# Mutating a Minibinder Against Enamine/Imine Deaminase

The target is enamine/imine deaminase.

Target sequence: MSIERLETGARMSRIVKHNGTVYLCGQVCSDAEQNITEQTQTMLNKVEALLEQAGSSKKHMLSATIYVKSMEYFADMNAVWDAWVPEGYAPARACVEAKMARDALLVEISVVAALK

Starting binder sequence: SRLSREEIRERLEKVKRELRKIIEYLEENKGKGISRKELLFLKEMLTELISQVVRLRRQAKEQGYDDDEIRDVISSILRALRRVNNLLFKMDD

Co-folded model of the target and the binder:
């Protein structure tokens, strides 16, 4: 099966599809000056939009790795995540502390999903 | 403009009252069904309440207001939003 790449730049593709599987590039918030609640909300809105663009959905997530700048953000991030994930369709998830590419970023997510 | 501690409390109490009304509506109509249009309206209301509290949280921190109370309110709004989202989800497949 061929590899399909969407929105490909010099460093990365935003979407990669292969064998019925969708890989998103790392997603971050729309505005890094906002607090963890809003950073997580806009990050997940972008994930949802990219999944739909790829022919997937948040029902079809297989794996999600969430990186938080500090564990102090874990509870606030989870409150947003829990409201967003459809009941019964949570992906395999890990959440770990990591230093972000920019100091203002509090959260990032890496998502792998299946096609609808 | 900057809000005093008492103004922050008043606005937070207003948010709590609006949230309570939404939760009561959800409970009263649990067995009767709620239309998709009504659920989308509730989703918009809850999203606006989150924005209001997030804006308050920044000012509350500057005034030494109890951040745990504000976090609890945000968590409560998100829990209600989870209920609305799951109902919408069941309707849409």
């Amino acid at each position: 099966m061929s590899i399909e790449r969407l929105e490909t730049g010099a460093r990365m593709s935003r979407i990669v599809k292969h064998n019925g599987t969708v890989y998103l590039c790392g997603q971050v918030c729309s505005d890094a000056e906002q607090n963890i609640t809003e950073q997580t909300q806009t990050m997940l809105n972008k994930v949802e939009a990219l999944l739909e663009q790829a022919g997937s959905s948040k029902k079809h997530m297989l794996s999600a790795t969430i990186y938080v700048k500090s564990m102090e953000y874990f509870a606030d991030m989870n409150a947003v995540w829990d409201a967003w994930v459809p009941e019964g369709y949570a992906p395999a998830r890990a959440c770990v502390e990591a230093k972000m590419a920019r100091d203002a970023l509090l959260v990032e997510i890496s998502v792998v999903a299946a096609l609808k | 403009s900057r809000l005093s501690r008492e103004e922050i409390r008043e606005r937070l109490e207003k948010v709590k009252r609006e949230l309570r009304k939404i939760i009561e509506y959800l409970e009263e109509n649990k067995g009767k069904g709620i239309s998709r249009k009504e659920l989308l309206f509730l989703k918009e209301m809850l999203t606006e309440l989150i924005s209001q509290v997030v804006r308050l949280r920044r000012q509350a921190k500057e005034q030494g207001y109890d951040d745990d109370e504000i976090r609890d309110v945000i968590s409560s709004i998100l829990r209600a939003l989870r209920r609305v989202n799951n109902l919408l989800f069941k309707m849409d497949d």

All structures here are computer models, and every effect on binding is an estimate drawn from them that no experiment has tested.

## R71S

The first parent is the starting design, and the mutation swaps Arg71, on the binder's third helix, for serine. The mutant is predicted to be very harmful to binding, so Arg71 stays. In the parent, Arg71 only grazes the target's Asp76; in the mutant, the model no longer settles on a reliable placement for the binder, so no new contacts can be read. Losing a positive charge near a target acid probably hurts, but so slight a contact does not explain so large a drop.

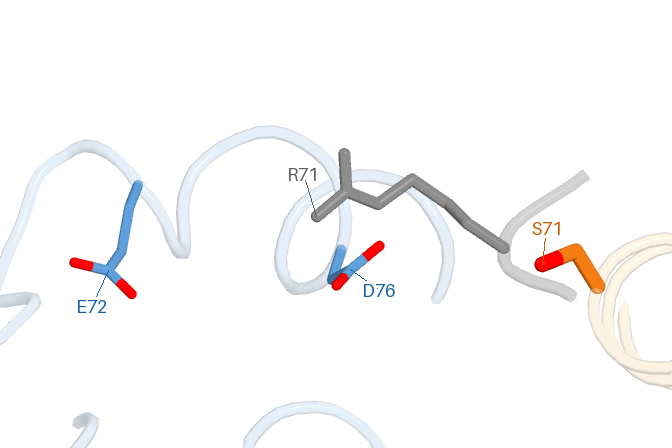
R71S on the binder, with the old side chain in gray, the new one in orange and the target's Glu72 and Asp76 in blue. Dashes in these pictures mark polar contacts in a single prediction; the text goes by what most predictions agree on, which may be fewer bonds.

## V54S

This mutation replaces Val54, on the binder's second helix, with serine. The mutant outperforms the parent in silico and becomes the new parent. Val54 rests against the target's Asn35, Thr37 and Glu38. Ser54 keeps the contact with Thr37 and hydrogen-bonds to Asn35 through both its side chain and its backbone, while the neighboring binder residue Arg55 gains a salt bridge with Glu38. A small polar side chain likely suits this polar patch better than a greasy one.

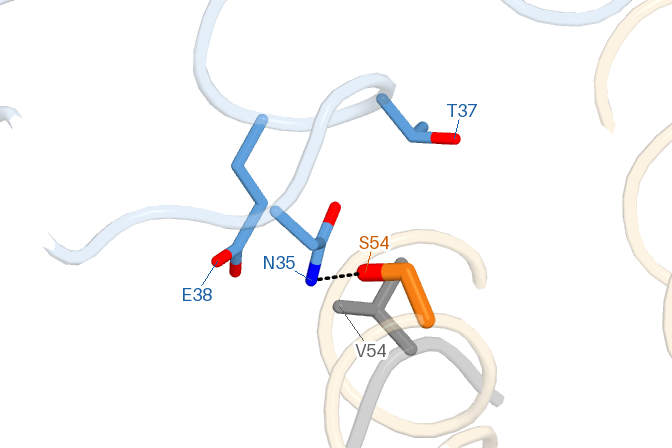
V54S on the binder, beside the target's Asn35, Thr37 and Glu38.

## I50L

Here Ile50, one helical turn before Ser54 on the binder, becomes leucine. The mutant is expected to be a stronger binder than its parent, and Leu50 is carried forward. Ile50 touches the target's Gln41; Leu50 keeps that contact and adds one with Thr37. The two side chains are equally greasy and equal in size, so the gain plausibly comes from leucine's different shape, which lets it reach both residues.

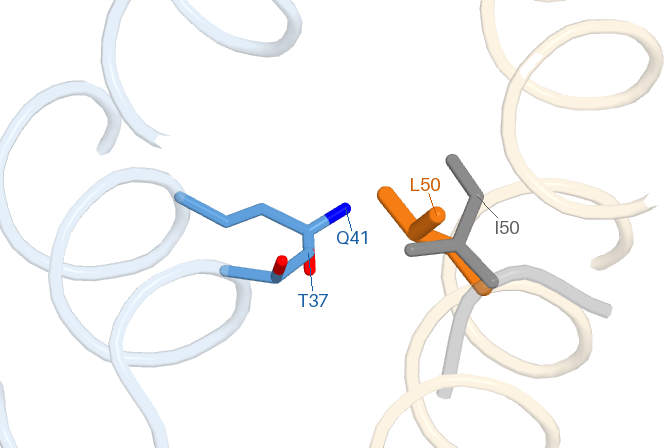
I50L on the binder, beside the target's Thr37 and Gln41.

## L50Q

The same binder position changes again, from leucine to glutamine. This mutant ranks far worse than the parent, which keeps Leu50. The parent's leucine lies against the target's Thr37 and Gln41, whereas the glutamine mutant has no dependable modeled placement on the target. Glutamine is similar in length but polar, so the likely problem is the loss of a hydrophobic side chain, even though one of its neighbors is itself a glutamine.

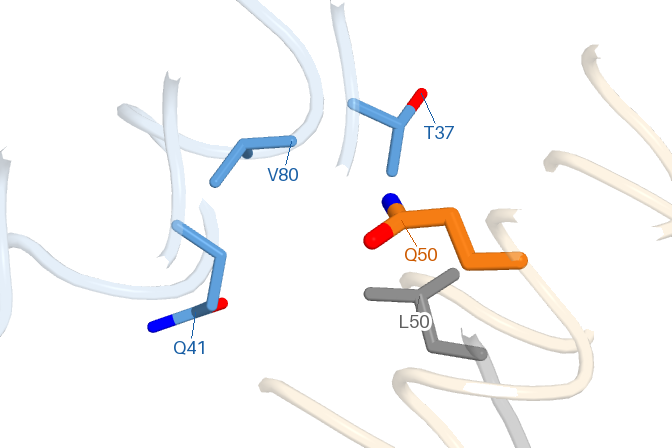
L50Q on the binder, near the target's Thr37, Gln41 and Val80.

## E24D

Glu24 sits on the binder's first helix, and the mutation shortens it to aspartate. It is predicted to be harmless, with no real change in binding, and the parent is kept. Neither side chain makes a lasting contact with the target. The negative charge is also preserved, so a neutral result is what one would expect.

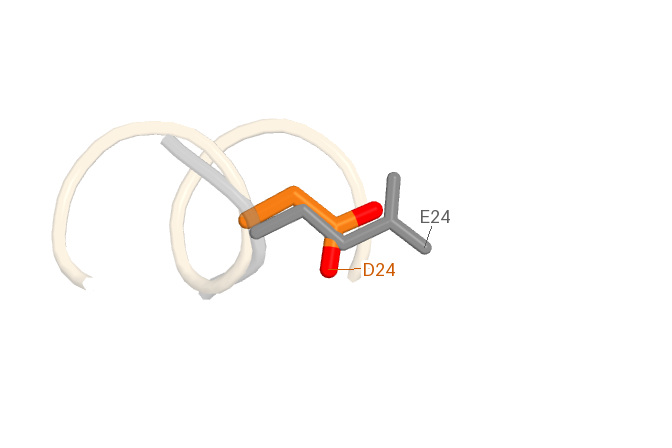
E24D on the binder's first helix, with no target residue close enough to be drawn.

## R57E/L78V

This mutant carries two mutations: Arg57, on the binder's second helix, becomes glutamate, and Leu78, on its third, becomes valine. Together they are predicted to diminish binding severely, and neither is kept. In the parent, Arg57 forms a salt bridge with the target's Asp76, and Leu78 nestles against Ala79, Val80 and Ala83. The mutant's position on the target cannot be modeled with confidence. Glutamate would set a negative charge near Asp76, and valine is a smaller hydrophobic residue; either could contribute, but the pair cannot be separated.

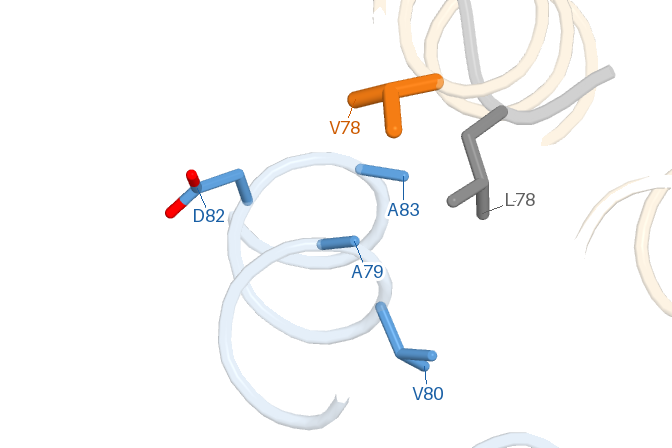
L78V on the binder, near the target's Ala79, Val80, Asp82 and Ala83.

## R82K

Arg82, on the binder's third helix, becomes lysine. The mutant performs on a par with the parent in silico, so arginine remains. Both side chains lie against the target's Ala83, and in the mutant the nearby binder residue Asn86 also touches Glu87. Since lysine keeps the positive charge and the main contact, the swap is plausibly neutral.

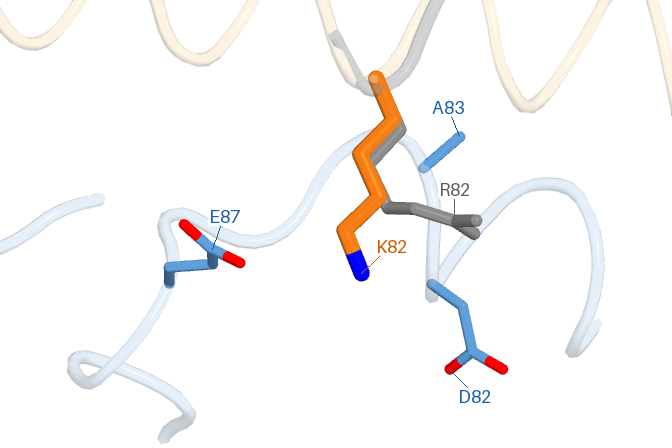
R82K on the binder, near the target's Asp82, Ala83 and Glu87.

## T47I

Thr47, on the binder's second helix, becomes isoleucine. The mutant ranks better than its parent and replaces it. Thr47 makes only a marginal contact with the target's Gln41, while Ile47 rests firmly against it. Elsewhere, the binder's Lys43 gains a salt bridge with the target's Glu48. The larger hydrophobic side chain probably helps by covering more of Gln41, although the new salt bridge may share in the effect.

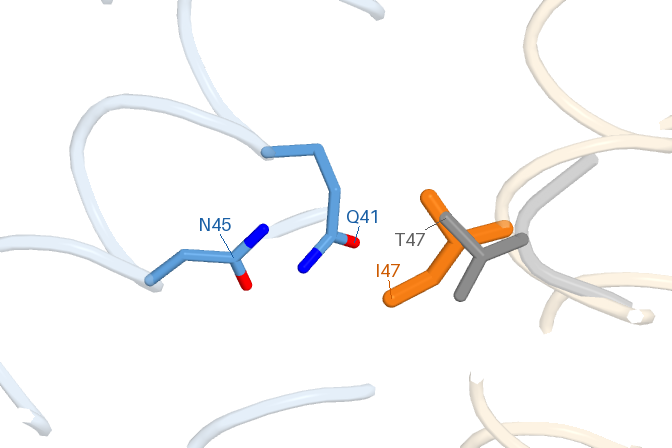
T47I on the binder, beside the target's Gln41 and Asn45.

## Y25F

Tyr25, on the binder's first helix, loses its hydroxyl group and becomes phenylalanine. Binding is predicted to stay essentially level, and the parent is unchanged. Neither the tyrosine nor the phenylalanine has a steady contact with the target. Removing one polar group away from the interface would not be expected to matter much.

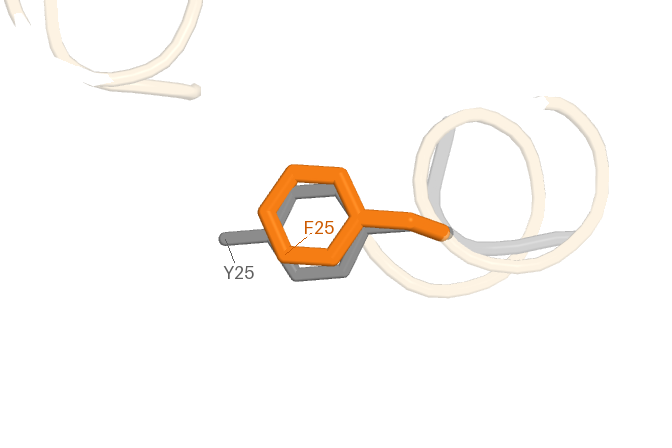
Y25F on the binder's first helix, with no target residue close enough to be drawn.

## N85S

Asn85, on the binder's third helix, becomes serine. The mutant underperforms the parent in silico, so asparagine stays. The side chain of Asn85 hydrogen-bonds to the backbone of the target's Ala83. Ser85 loses that bond and has only faint contact with Lys58 and Ala83. Serine is polar too, but it is probably too short to do the same job.

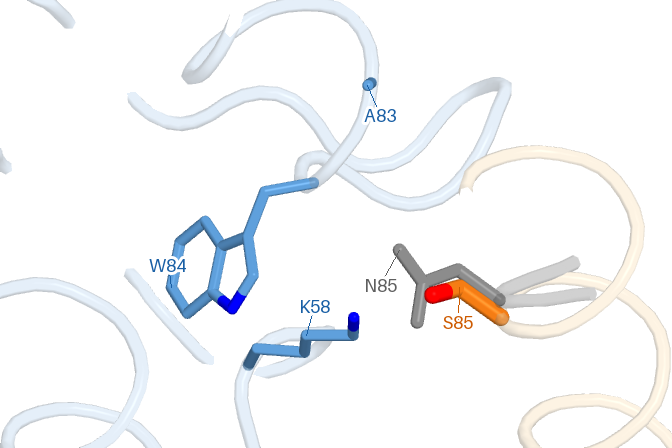
N85S on the binder, near the target's Lys58, Ala83 and Trp84.

## R82K, on the Ile47 parent

The arginine-to-lysine mutation returns, now in a parent that carries Ile47. It is again predicted to be harmless, neither better nor worse, and Arg82 is retained. Arginine and lysine both lean on the target's Ala83. The repeat agrees with the earlier result: either long, positively charged side chain appears to serve here.

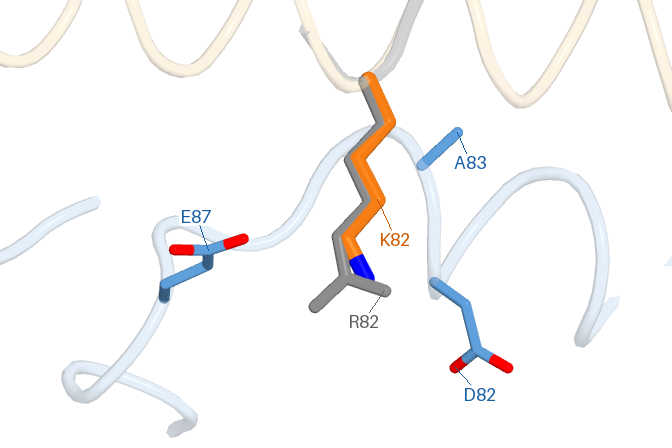
R82K on the binder in the Ile47 parent, near the target's Asp82, Ala83 and Glu87.

## R82Q

Now Arg82 on the binder becomes glutamine, which is polar but uncharged. The mutant ranks level with the parent, and arginine stays. Gln82 keeps the contact with the target's Ala83 and adds a side-chain hydrogen bond to the backbone of Asp82. That bond brings no predicted gain, perhaps because losing the positive charge near Asp82 offsets it.

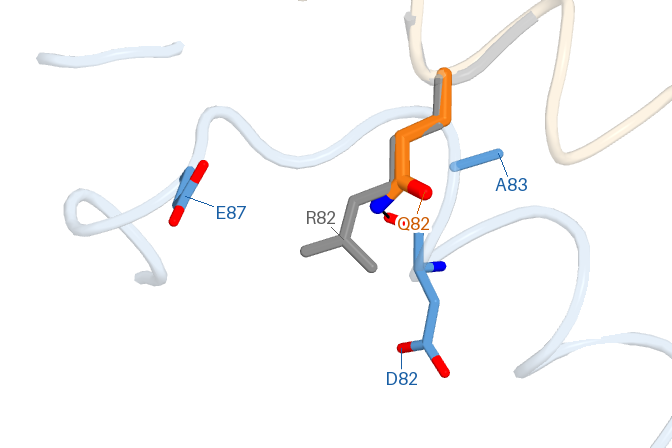
R82Q on the binder, near the target's Asp82, Ala83 and Glu87.

## N85D

Binder position 85 changes once more, from asparagine to aspartate. The mutant is expected to be a weaker binder, and the parent stands. Asp85 gives up the hydrogen bond to the backbone of the target's Ala83 and forms a salt bridge with Lys58 instead; the binder's Leu50 also regains contact with Gln41. These additions evidently do not compensate in the model, which suggests that the lost hydrogen bond is worth more here than the new charge pair.

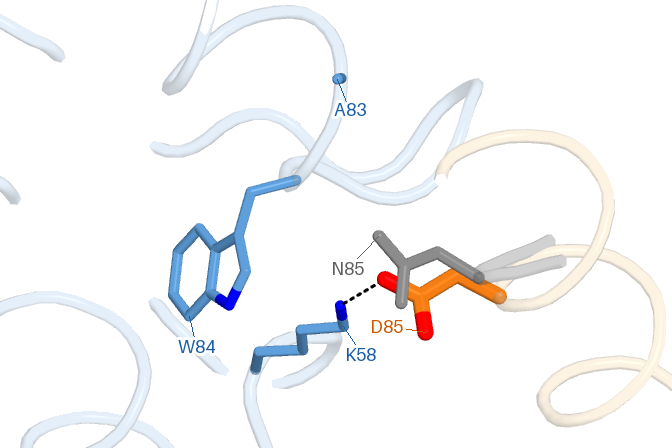
N85D on the binder, near the target's Lys58, Ala83 and Trp84.

## L81I

Leu81, on the binder's third helix, becomes isoleucine. The mutation is predicted to leave binding about where it was, and leucine is kept. Leu81 only brushes the target's Gln41 and Ala83, and Ile81 only brushes Ala83. A swap between two similar hydrophobic residues at the margin of the interface plausibly changes little.

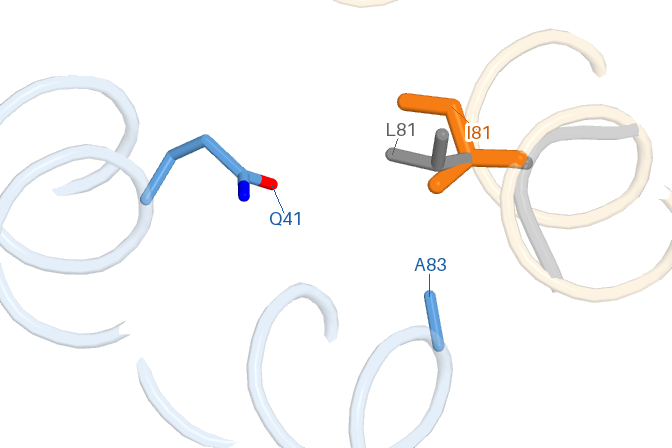
L81I on the binder, near the target's Gln41 and Ala83.

## N85Q/D93Y

Two mutations are made together: Asn85 becomes glutamine, and Asp93, the binder's last residue, becomes tyrosine. The double mutant ranks worse than the parent, so both are dropped. Gln85 keeps the hydrogen bond to the backbone of the target's Ala83 and adds contact with Trp84. Tyr93, however, loses Asp93's salt bridge with Lys59 and barely meets Ser57 and Lys59. That lost charge pair is a likely cause, but the longer side chain at position 85 cannot be cleared.

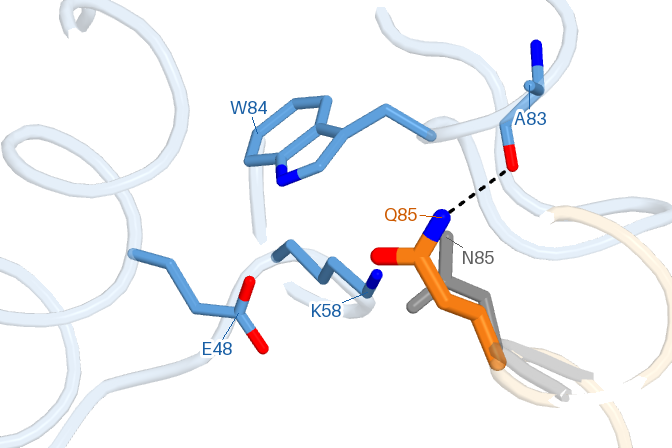
N85Q on the binder, near the target's Glu48, Lys58, Ala83 and Trp84.

## R58D/F89A

Another pair: Arg58, on the binder's second helix, becomes aspartate, and Phe89, on its third, becomes alanine. Together they are predicted to boost binding, and both are carried forward. Arg58 has no steady contact with the target, while Asp58 hydrogen-bonds to Asn35. Phe89 lies against Lys59, Pro86 and Tyr89; Ala89 keeps only Pro86 but gains a backbone hydrogen bond to Lys59. The new polar contacts may outweigh the lost aromatic surface, though the share due to each mutation is unknown.

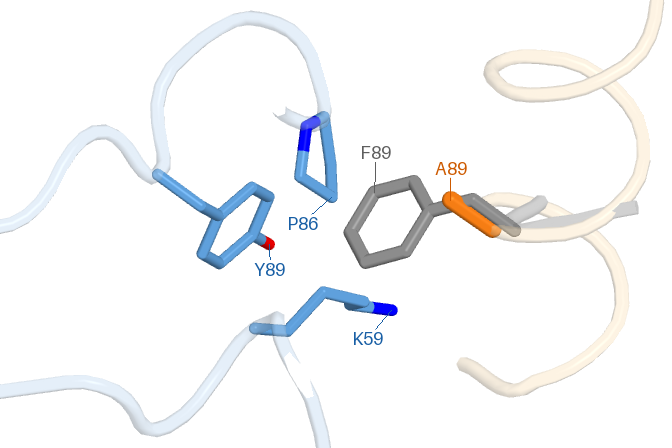
F89A on the binder, beside the target's Lys59, Pro86 and Tyr89.

## The best design

The overall best is this last mutant, which carries T47I, I50L, V54S, R58D and F89A. It is predicted to bind far better than the starting design, with a confidently modeled interface.

Best binder sequence: SRLSREEIRERLEKVKRELRKIIEYLEENKGKGISRKELLFLKEMLIELLSQVSRLRDQAKEQGYDDDEIRDVISSILRALRRVNNLLAKMDD

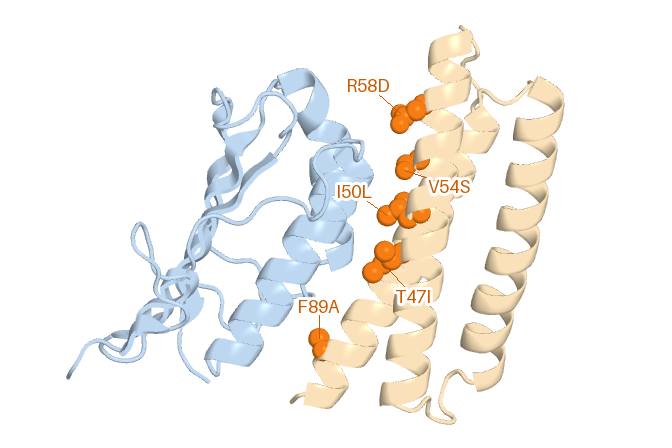
The whole complex, with the target in pale blue, the binder in pale orange and the side chains that differ from the start as orange spheres.

## What this target wants from a binder

The predictions favor a second helix that is greasy at one end and polar at the other. Positions 47 and 50 face the target's Gln41 and Thr37 and call for hydrophobic side chains: isoleucine beats threonine at 47, while at 50 leucine beats isoleucine and glutamine fares very badly. Position 54, near Asn35, favors small, polar serine over valine. Aspartate at 58 can also reach Asn35, but its benefit was seen only together with F89A.

Charge should complement the target. Arg55 and Arg57 pair with the target's Glu38 and Asp76, and Lys43 pairs with Glu48. Arg71 is worth keeping, although its contacts do not show why. At the binder's end, Asp93 pairs with Lys59. Reversing the charge at 57 or removing it at 93 looks risky, but each was tried only alongside another mutation.

On the third helix, Leu78 fills a hydrophobic spot formed by Ala79, Val80 and Ala83. Position 85 favors asparagine, whose side chain bonds to the backbone of Ala83: serine and aspartate lose that bond and rank worse, while glutamine keeps it but was tested only with D93Y. Position 82 is tolerant, accepting arginine, lysine or glutamine. Position 89 does not seem to need a large aromatic residue, since alanine does well there, at least alongside Asp58.

Above all, avoid a polar side chain at 50 and the loss of the hydrogen bond from 85, and expect little from conservative swaps at positions that hardly meet the target, such as 24, 25 and 81.